# Side-chain replacements in a minibinder against TsaE

The target is TsaE from Bacteroidota, a protein required for the threonylcarbamoyladenosine modification of tRNA.

Target sequence: MKIIINDVNRIHEAARRFVDHMDNRKVFAFYGTMGAGKTTFIKAVCETLGVEDVITSPTFAIVNEYRTKATQQPIYHFDFYRIKKLEEVYDMGYEDYFYSGALCFLEWPELVDDILPADAVKVSIAEQADGTRMLEY

The binder is a helical chain of 70 residues.

Starting sequence: DALRRYIEALARFIRYLARQAAQIFEEQGPNPESLAQVAQLLRSPVLQRQFRRLLRRIRQAYRRRRRRRR

The two are predicted to dock like this:
């Protein structure tokens, strides 16, 4: 599936299309270079799902938790950029999140690729030459 | 057994927290801003919930072990 983000003003339209096509899948791994728009899009998706929390990349904690207003369901937002060894991911107890049934949005998932759930969705995001962004999965 | 594995998981989680705090200081030095970041890390609601989950698992496994004792 391909979703085009024409500019930042249209990001919530792209987020709505993404949400409409999640199909009960829970773990979404976002691949892309720095500045490609991963955090911005994850924020738009969370806002579309009804999150009112401040949404920022988790950095040193590697995980943030958000709640939807309507259901109080957790959404987990991971950033593995600073992880140097897979042992760190085991030590933080990632299985309690990946297999929780809650939505998980992962930034920088390359180190954890081999431990993703079998049904995890790999989403690529890239900036195009004209400044638009393309999501593909 | 389950009790021992859960205690080991708690020990690993504490090691993880210590490693993250050390990394903040390594990257930024021990200054008021990095100290505040460590405090924020330790007060993170998701990490506090994980800590409580691990303690709960230990308590439950301990109770199950005692019930099986003769």

The site on TsaE combines a loop bearing F60, A61 and I62, an adjoining strand surface, a second loop with R82 and K84, and a largely helical, acidic stretch from E87 to Y97. The binder's first helix lies across the loops and the target's E87, E88, D91 and M92, while its third meets the strands and the target's D96.

Every structure here is a prediction, and every statement about binding is inferred from those predictions without measurement. Each step makes replacements in the binder and is compared with the template, the best design up to that point.

## F13I, R19H and R57N

With F13I, R19H and R57N modelled together, the predicted verdict is a large loss. In the template, F13 rests against the target's M92, while R19 and R57 form salt bridges with its D91 and D96. The variant cannot be placed reliably, so its contacts are unknown. Removing two positive charges opposite an acidic surface is a plausible cause, and the template stays.

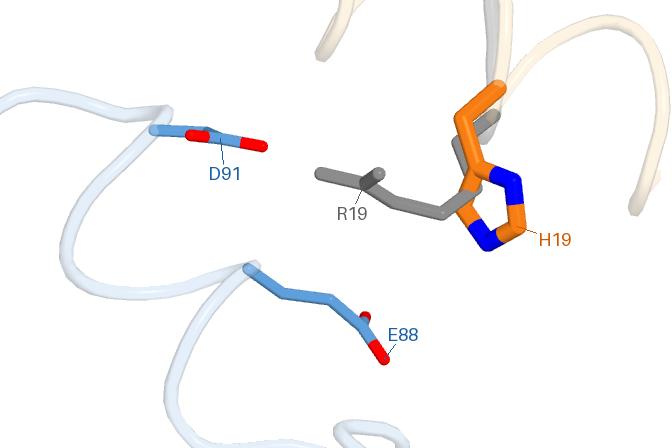
R19H near the target's E88 and D91, with the old side chain gray, the new one orange and target residues blue. Here and below, any dashes link polar atoms that lie close in one sampled model; the text follows the consensus of the predictions, so the two can differ.

## Q23L, Q37K, L41H and R49E

Modelling suggests that, upon Q23L, Q37K, L41H and R49E, the binder loses much of its affinity. Q23 and, faintly, Q37 originally touch the target's F60, L41 meets its A61, and R49 pairs with its E65. No dependable complex emerges. A glutamate at 49 might repel that former partner, but the four effects cannot be separated, and none of the replacements is kept.

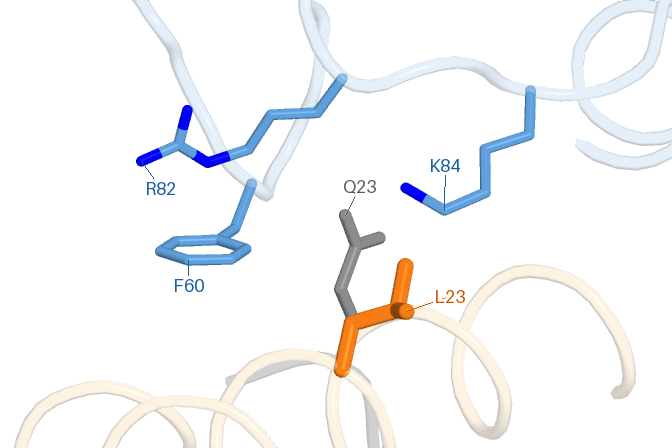
Q23L, laid onto the earlier design's pose, beside the target's F60, R82 and K84.

## Q23Y

Under Q23Y, predicted binding to the target is better. Glutamine contacts only the target's F60, whereas tyrosine also lies against K84 and E88 and hydrogen bonds to E88. A broad ring with a polar tip appears well suited to this junction of aromatic and charged groups. The binder's Q20 also gains a hydrogen bond to the target's E88, and Q50 a contact with its Y97. This variant becomes the template.

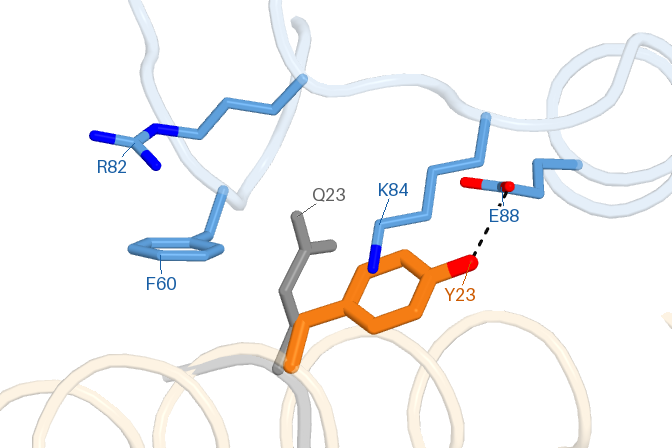
Q23Y among the target's F60, R82, K84 and E88.

## R15Y, Q28M and R49M

The binder bearing R15Y, Q28M and R49M is predicted to hold the target far less well than the template, which remains. R15 bridges the target's E87 and D91, but tyrosine only grazes D91. Methionine at 49 gives up the salt bridge to the target's E65, and at 28 loses a faint contact with its F60. The binder's Y16 also leaves the target's I62. The lost charge pairs are the likeliest explanation.

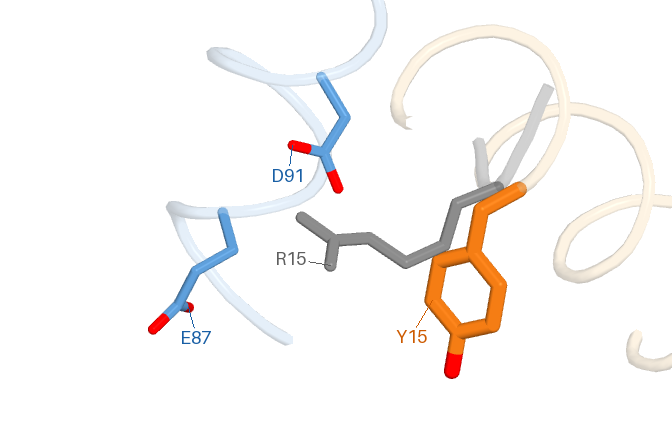
R15Y beside the target's E87 and D91.

## I7V

The I7V variant, set against the template, is predicted to be a roughly equivalent binder. Neither side chain makes lasting contact with the target, and shortening one by a carbon seems to matter little at this position in the first helix. The template is unchanged.

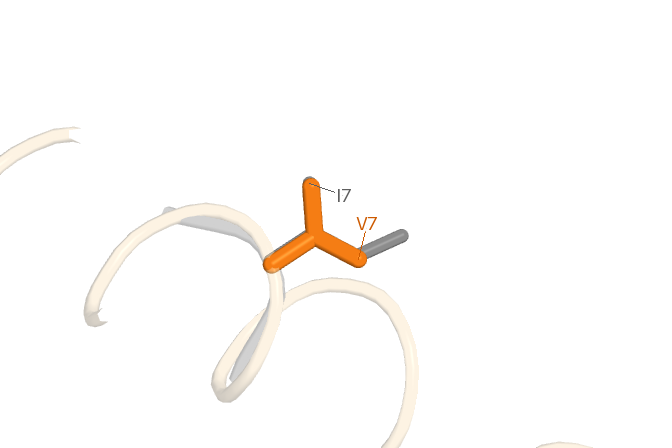
I7V, with no target residue close enough to be drawn.

## Y23K, F25L, L42I and Q50R

For Y23K, F25L, L42I and Q50R, the computed verdict is a loss. K23 still meets the target's F60, bonds to the backbone of R82 and pairs with E88, but relinquishes K84. R50 trades contact with the target's Y97 for its G93, the M92 backbone and a salt bridge to D96. Positions 25 and 42 make no steady target contact.

Meanwhile, the binder's F13 and L47 separate from the target's M92 and A61. The new polar bonds may not repay this lost nonpolar contact, and the variant is dropped.

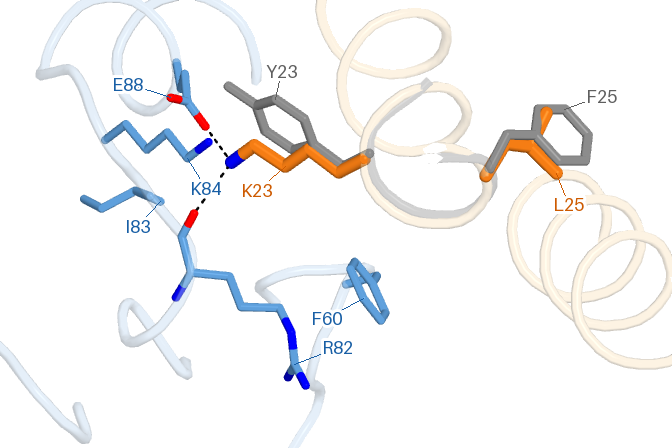
Y23K and F25L, shown with the target's F60, R82, I83, K84 and E88.

## Q28F, Q37E and Q60E

Modelling suggests that, upon Q28F, Q37E and Q60E, the binder gains affinity. Where Q28 only brushes the target's F60, phenylalanine settles against it, and the binder's E27 makes contact with the same ring. Position 37 remains marginal, and binder position 60 has no steady partner. The aromatic pairing probably outweighs the hydrogen bonds lost from Q20 and Q50 to the target's E88 and Y97, although it is not tested alone. All three replacements enter the template.

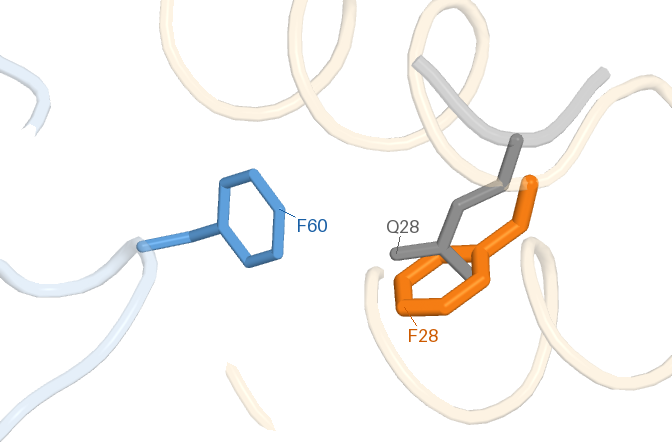
Q28F beside the target's F60.

## I24Q, E26R and E37M

Under I24Q, E26R and E37M, binding is predicted to be much worse. R26 forfeits the salt bridge between E26 and the target's K84. Q24 still touches the target's F60, and M37 and L41 now lie against it, yet Y23 and E27 lose that ring and Y23 also loses the target's K84. The first helix seems to have loosened its hold on the loops, and the template is retained.

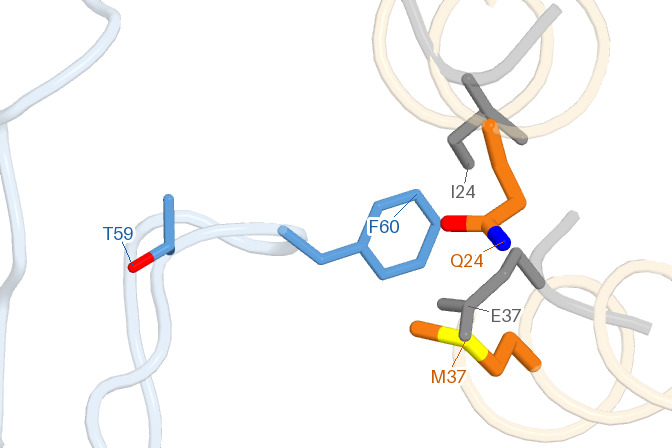
I24Q and E37M near the target's T59 and F60.

## F13M, E26K, L47Y and R57Q

The binder bearing F13M, E26K, L47Y and R57Q is expected to attach far more weakly than the template. The replacements alter the nonpolar residues against the target's M92 and A61 and remove the charges that pair with its K84 and D96. With no trustworthy placement of the variant, their separate costs are unknown, and none is adopted.

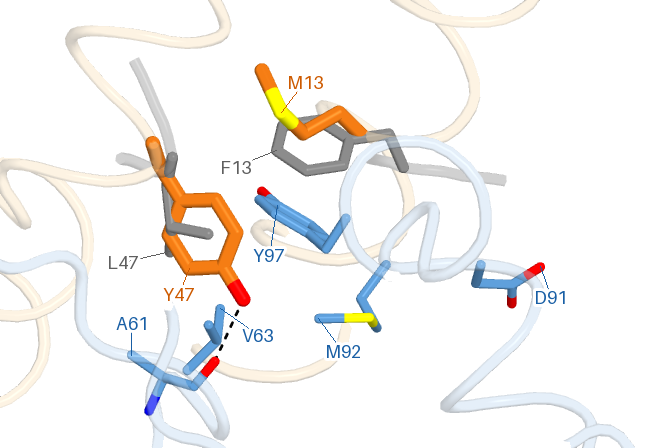
L47Y and F13M, shown with the target's A61, V63, D91, M92 and Y97.

## R70Q

The R70Q variant, compared with the template, is predicted to bind about equally well. This terminal residue has no stable target contact as either arginine or glutamine, which suggests that a positive charge with no partner contributes little. The template keeps R70.

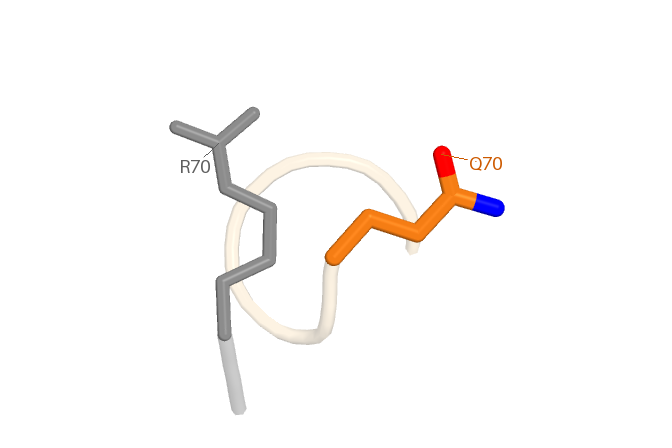
R70Q, with no target residue within drawing range.

## Y16I, E27S, V46A and Q50M

For Y16I, E27S, V46A and Q50M, the predicted verdict is a heavy loss. In the template, Y16 hydrogen bonds to the backbone of the target's A61 and contacts its I62, D91 and M92; isoleucine has neither that reach nor the hydroxyl. E27 pairs with the target's R82, V46 covers its strands, and Q50 bonds to its D96. The variant's position on the target is too uncertain to apportion the loss, and it is discarded.

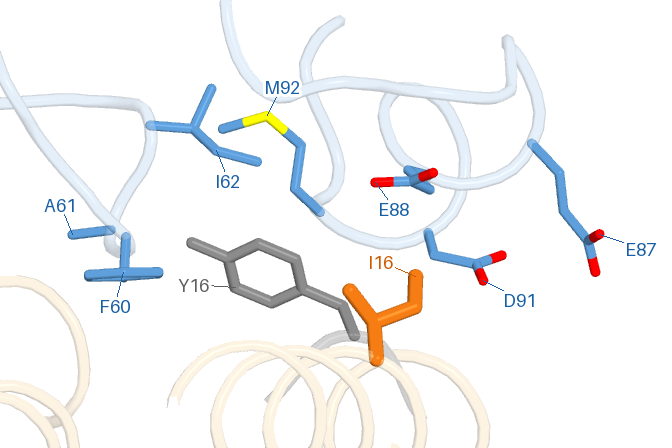
Y16I, laid onto the earlier design's pose, with the target's F60, A61, I62, E87, E88, D91 and M92.

## L55Q

Modelling suggests that, upon L55Q, the binder's affinity falls sharply. Neither residue has a steady target contact, yet the binder's E26 and E27 lose the target's K84 and F60, respectively. Direct contacts do not explain this. Leucine may help hold the helices together in a way that polar glutamine cannot, and the template keeps it.

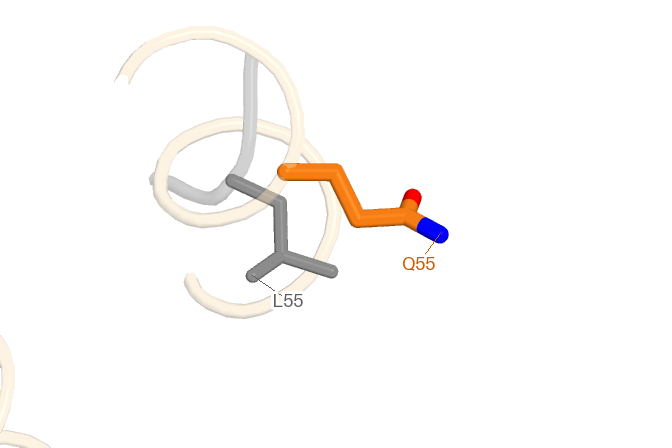
L55Q, with no target residue near enough to appear.

## L41F, Q50R and Y62R

Under L41F, Q50R and Y62R, computed binding is worse. F41 adds the target's F60 to its contact with A61, R50 engages the target's M92 backbone, G93 and D96, and binder position 62 stays out of the interface. However, F13, V46 and L47 lose the target's M92, Y76 and A61, respectively. Two of these losses also accompany the earlier Q50R variant, so the long arginine may disturb neighbouring packing. The template stands.

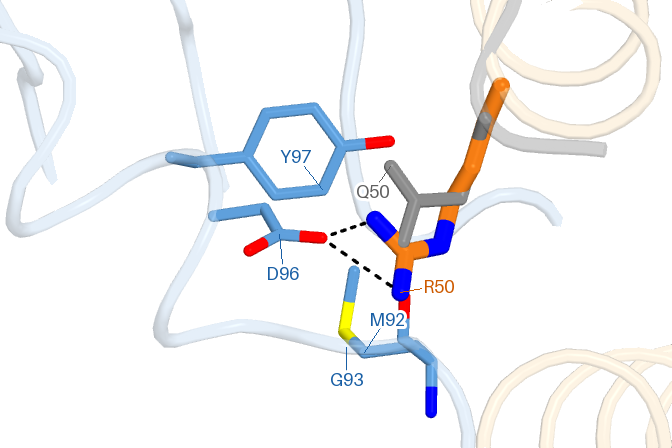
Q50R among the target's M92, G93, D96 and Y97.

## R19G

The binder bearing R19G is predicted to grip the target far less well than the template. Glycine loses both the salt bridge to the target's D91 and the contact with its E88, and may also weaken the helix. Y23 detaches from the target's E88 and E26 from its K84, while Y16 gains a hydrogen bond to the backbone of the target's F60. This single replacement shows how much depends on R19, which is kept.

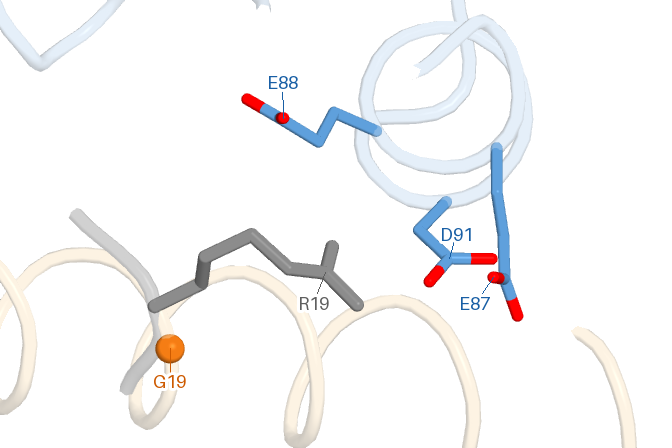
R19G opposite the target's E87, E88 and D91.

## E26L, E27R and R49H

The variant with E26L, E27R and R49H, set against the template, is predicted to be a much weaker binder. The original residues pair with the target's K84, R82 and E65, respectively; the replacements remove one charge, reverse another and largely neutralise the third. Lost charge complementarity is a reasonable inference, though no reliable complex is available to check it. Nothing is carried forward.

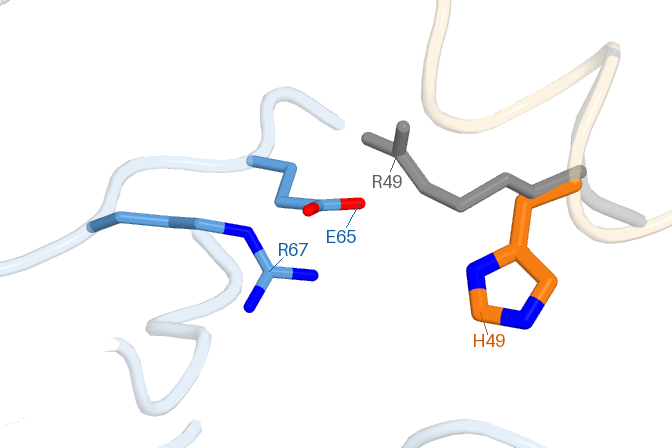
R49H beside the target's E65 and R67.

## F13R, Y23Q, Q50L and R57K

For F13R, Y23Q, Q50L and R57K, the modelled verdict is a large loss. Y23Q undoes an earlier gain, F13R puts a charge where a ring meets the target's M92, and the other two alter partners of its D96. The binding arrangement is unresolved, so no single cause can be assigned, and the template stays.

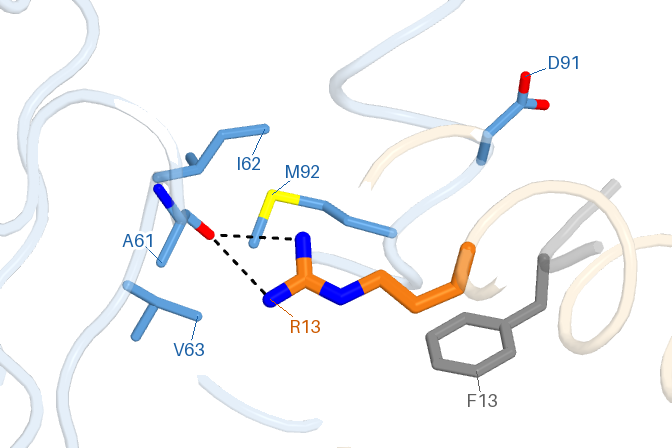
F13R, shown with the target's A61, I62, V63, D91 and M92.

## V46T

Modelling suggests that, upon V46T, the binder loses affinity. Valine touches the target's V63, E65, Y76 and Y97. Threonine keeps the first two and hydrogen bonds to the E65 backbone, but loses both tyrosines. Since the two side chains are similar in shape, this patch appears to prefer a methyl group to a hydroxyl. V46 is retained.

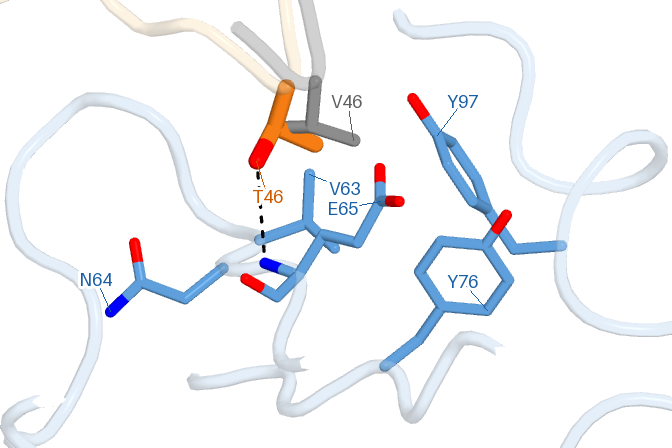
V46T among the target's V63, N64, E65, Y76 and Y97.

## I7V, Q20R, S34G and Y62R

Under I7V, Q20R, S34G and Y62R, predicted binding is better. Q20 touches the target's F60, whereas arginine lies along its I62 and forms a salt bridge with E88, using both its long stem and its charged end. The other three positions have no steady target contact, and I7V alone makes little difference on an earlier template. Q20R is thus the probable contributor, though it is not isolated. All four are carried forward.

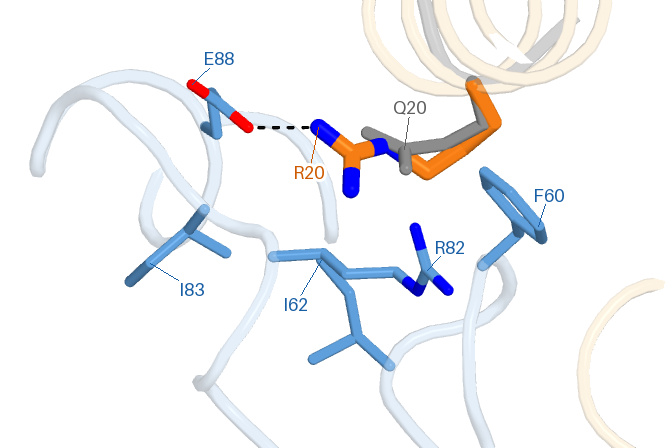
Q20R among the target's F60, I62, R82, I83 and E88.

## The resulting design

The best design overall carries I7V, Q20R, Q23Y, Q28F, S34G, Q37E, Q60E and Y62R. It is predicted to bind far better than the starting design, and its interface is modelled with confidence.

Final sequence: DALRRYVEALARFIRYLARRAAYIFEEFGPNPEGLAEVAQLLRSPVLQRQFRRLLRRIREARRRRRRRRR

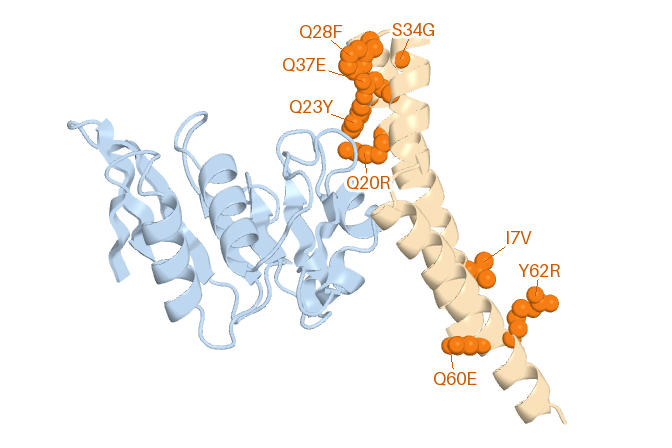
The whole final complex, with the target pale blue, the binder pale orange and side chains that differ from the start as orange spheres.

## What the target asks of a binder

The predictions favor a first helix that matches the site's charges: arginines at 15, 19 and 20 facing the target's E87, E88 and D91, and glutamates at 26 and 27 facing its K84 and R82. Around the target's F60 they favor Y23, I24 and F28, while F13 and Y16 cover its M92. On the third helix, the preferred arrangement has nonpolar V46 against the target's strands and tyrosines, R49 opposite its E65, and Q50, R53 and R57 around its D96.

The evidence is clearest for R19, Y23, V46 and L55, each tested singly; the remaining preferences rest on contacts and combined replacements. The models argue against removing or reversing paired charges, placing polar side chains at 46 or 55, and adding polar bonds at the expense of nonpolar packing, as both Q50R variants appear to do.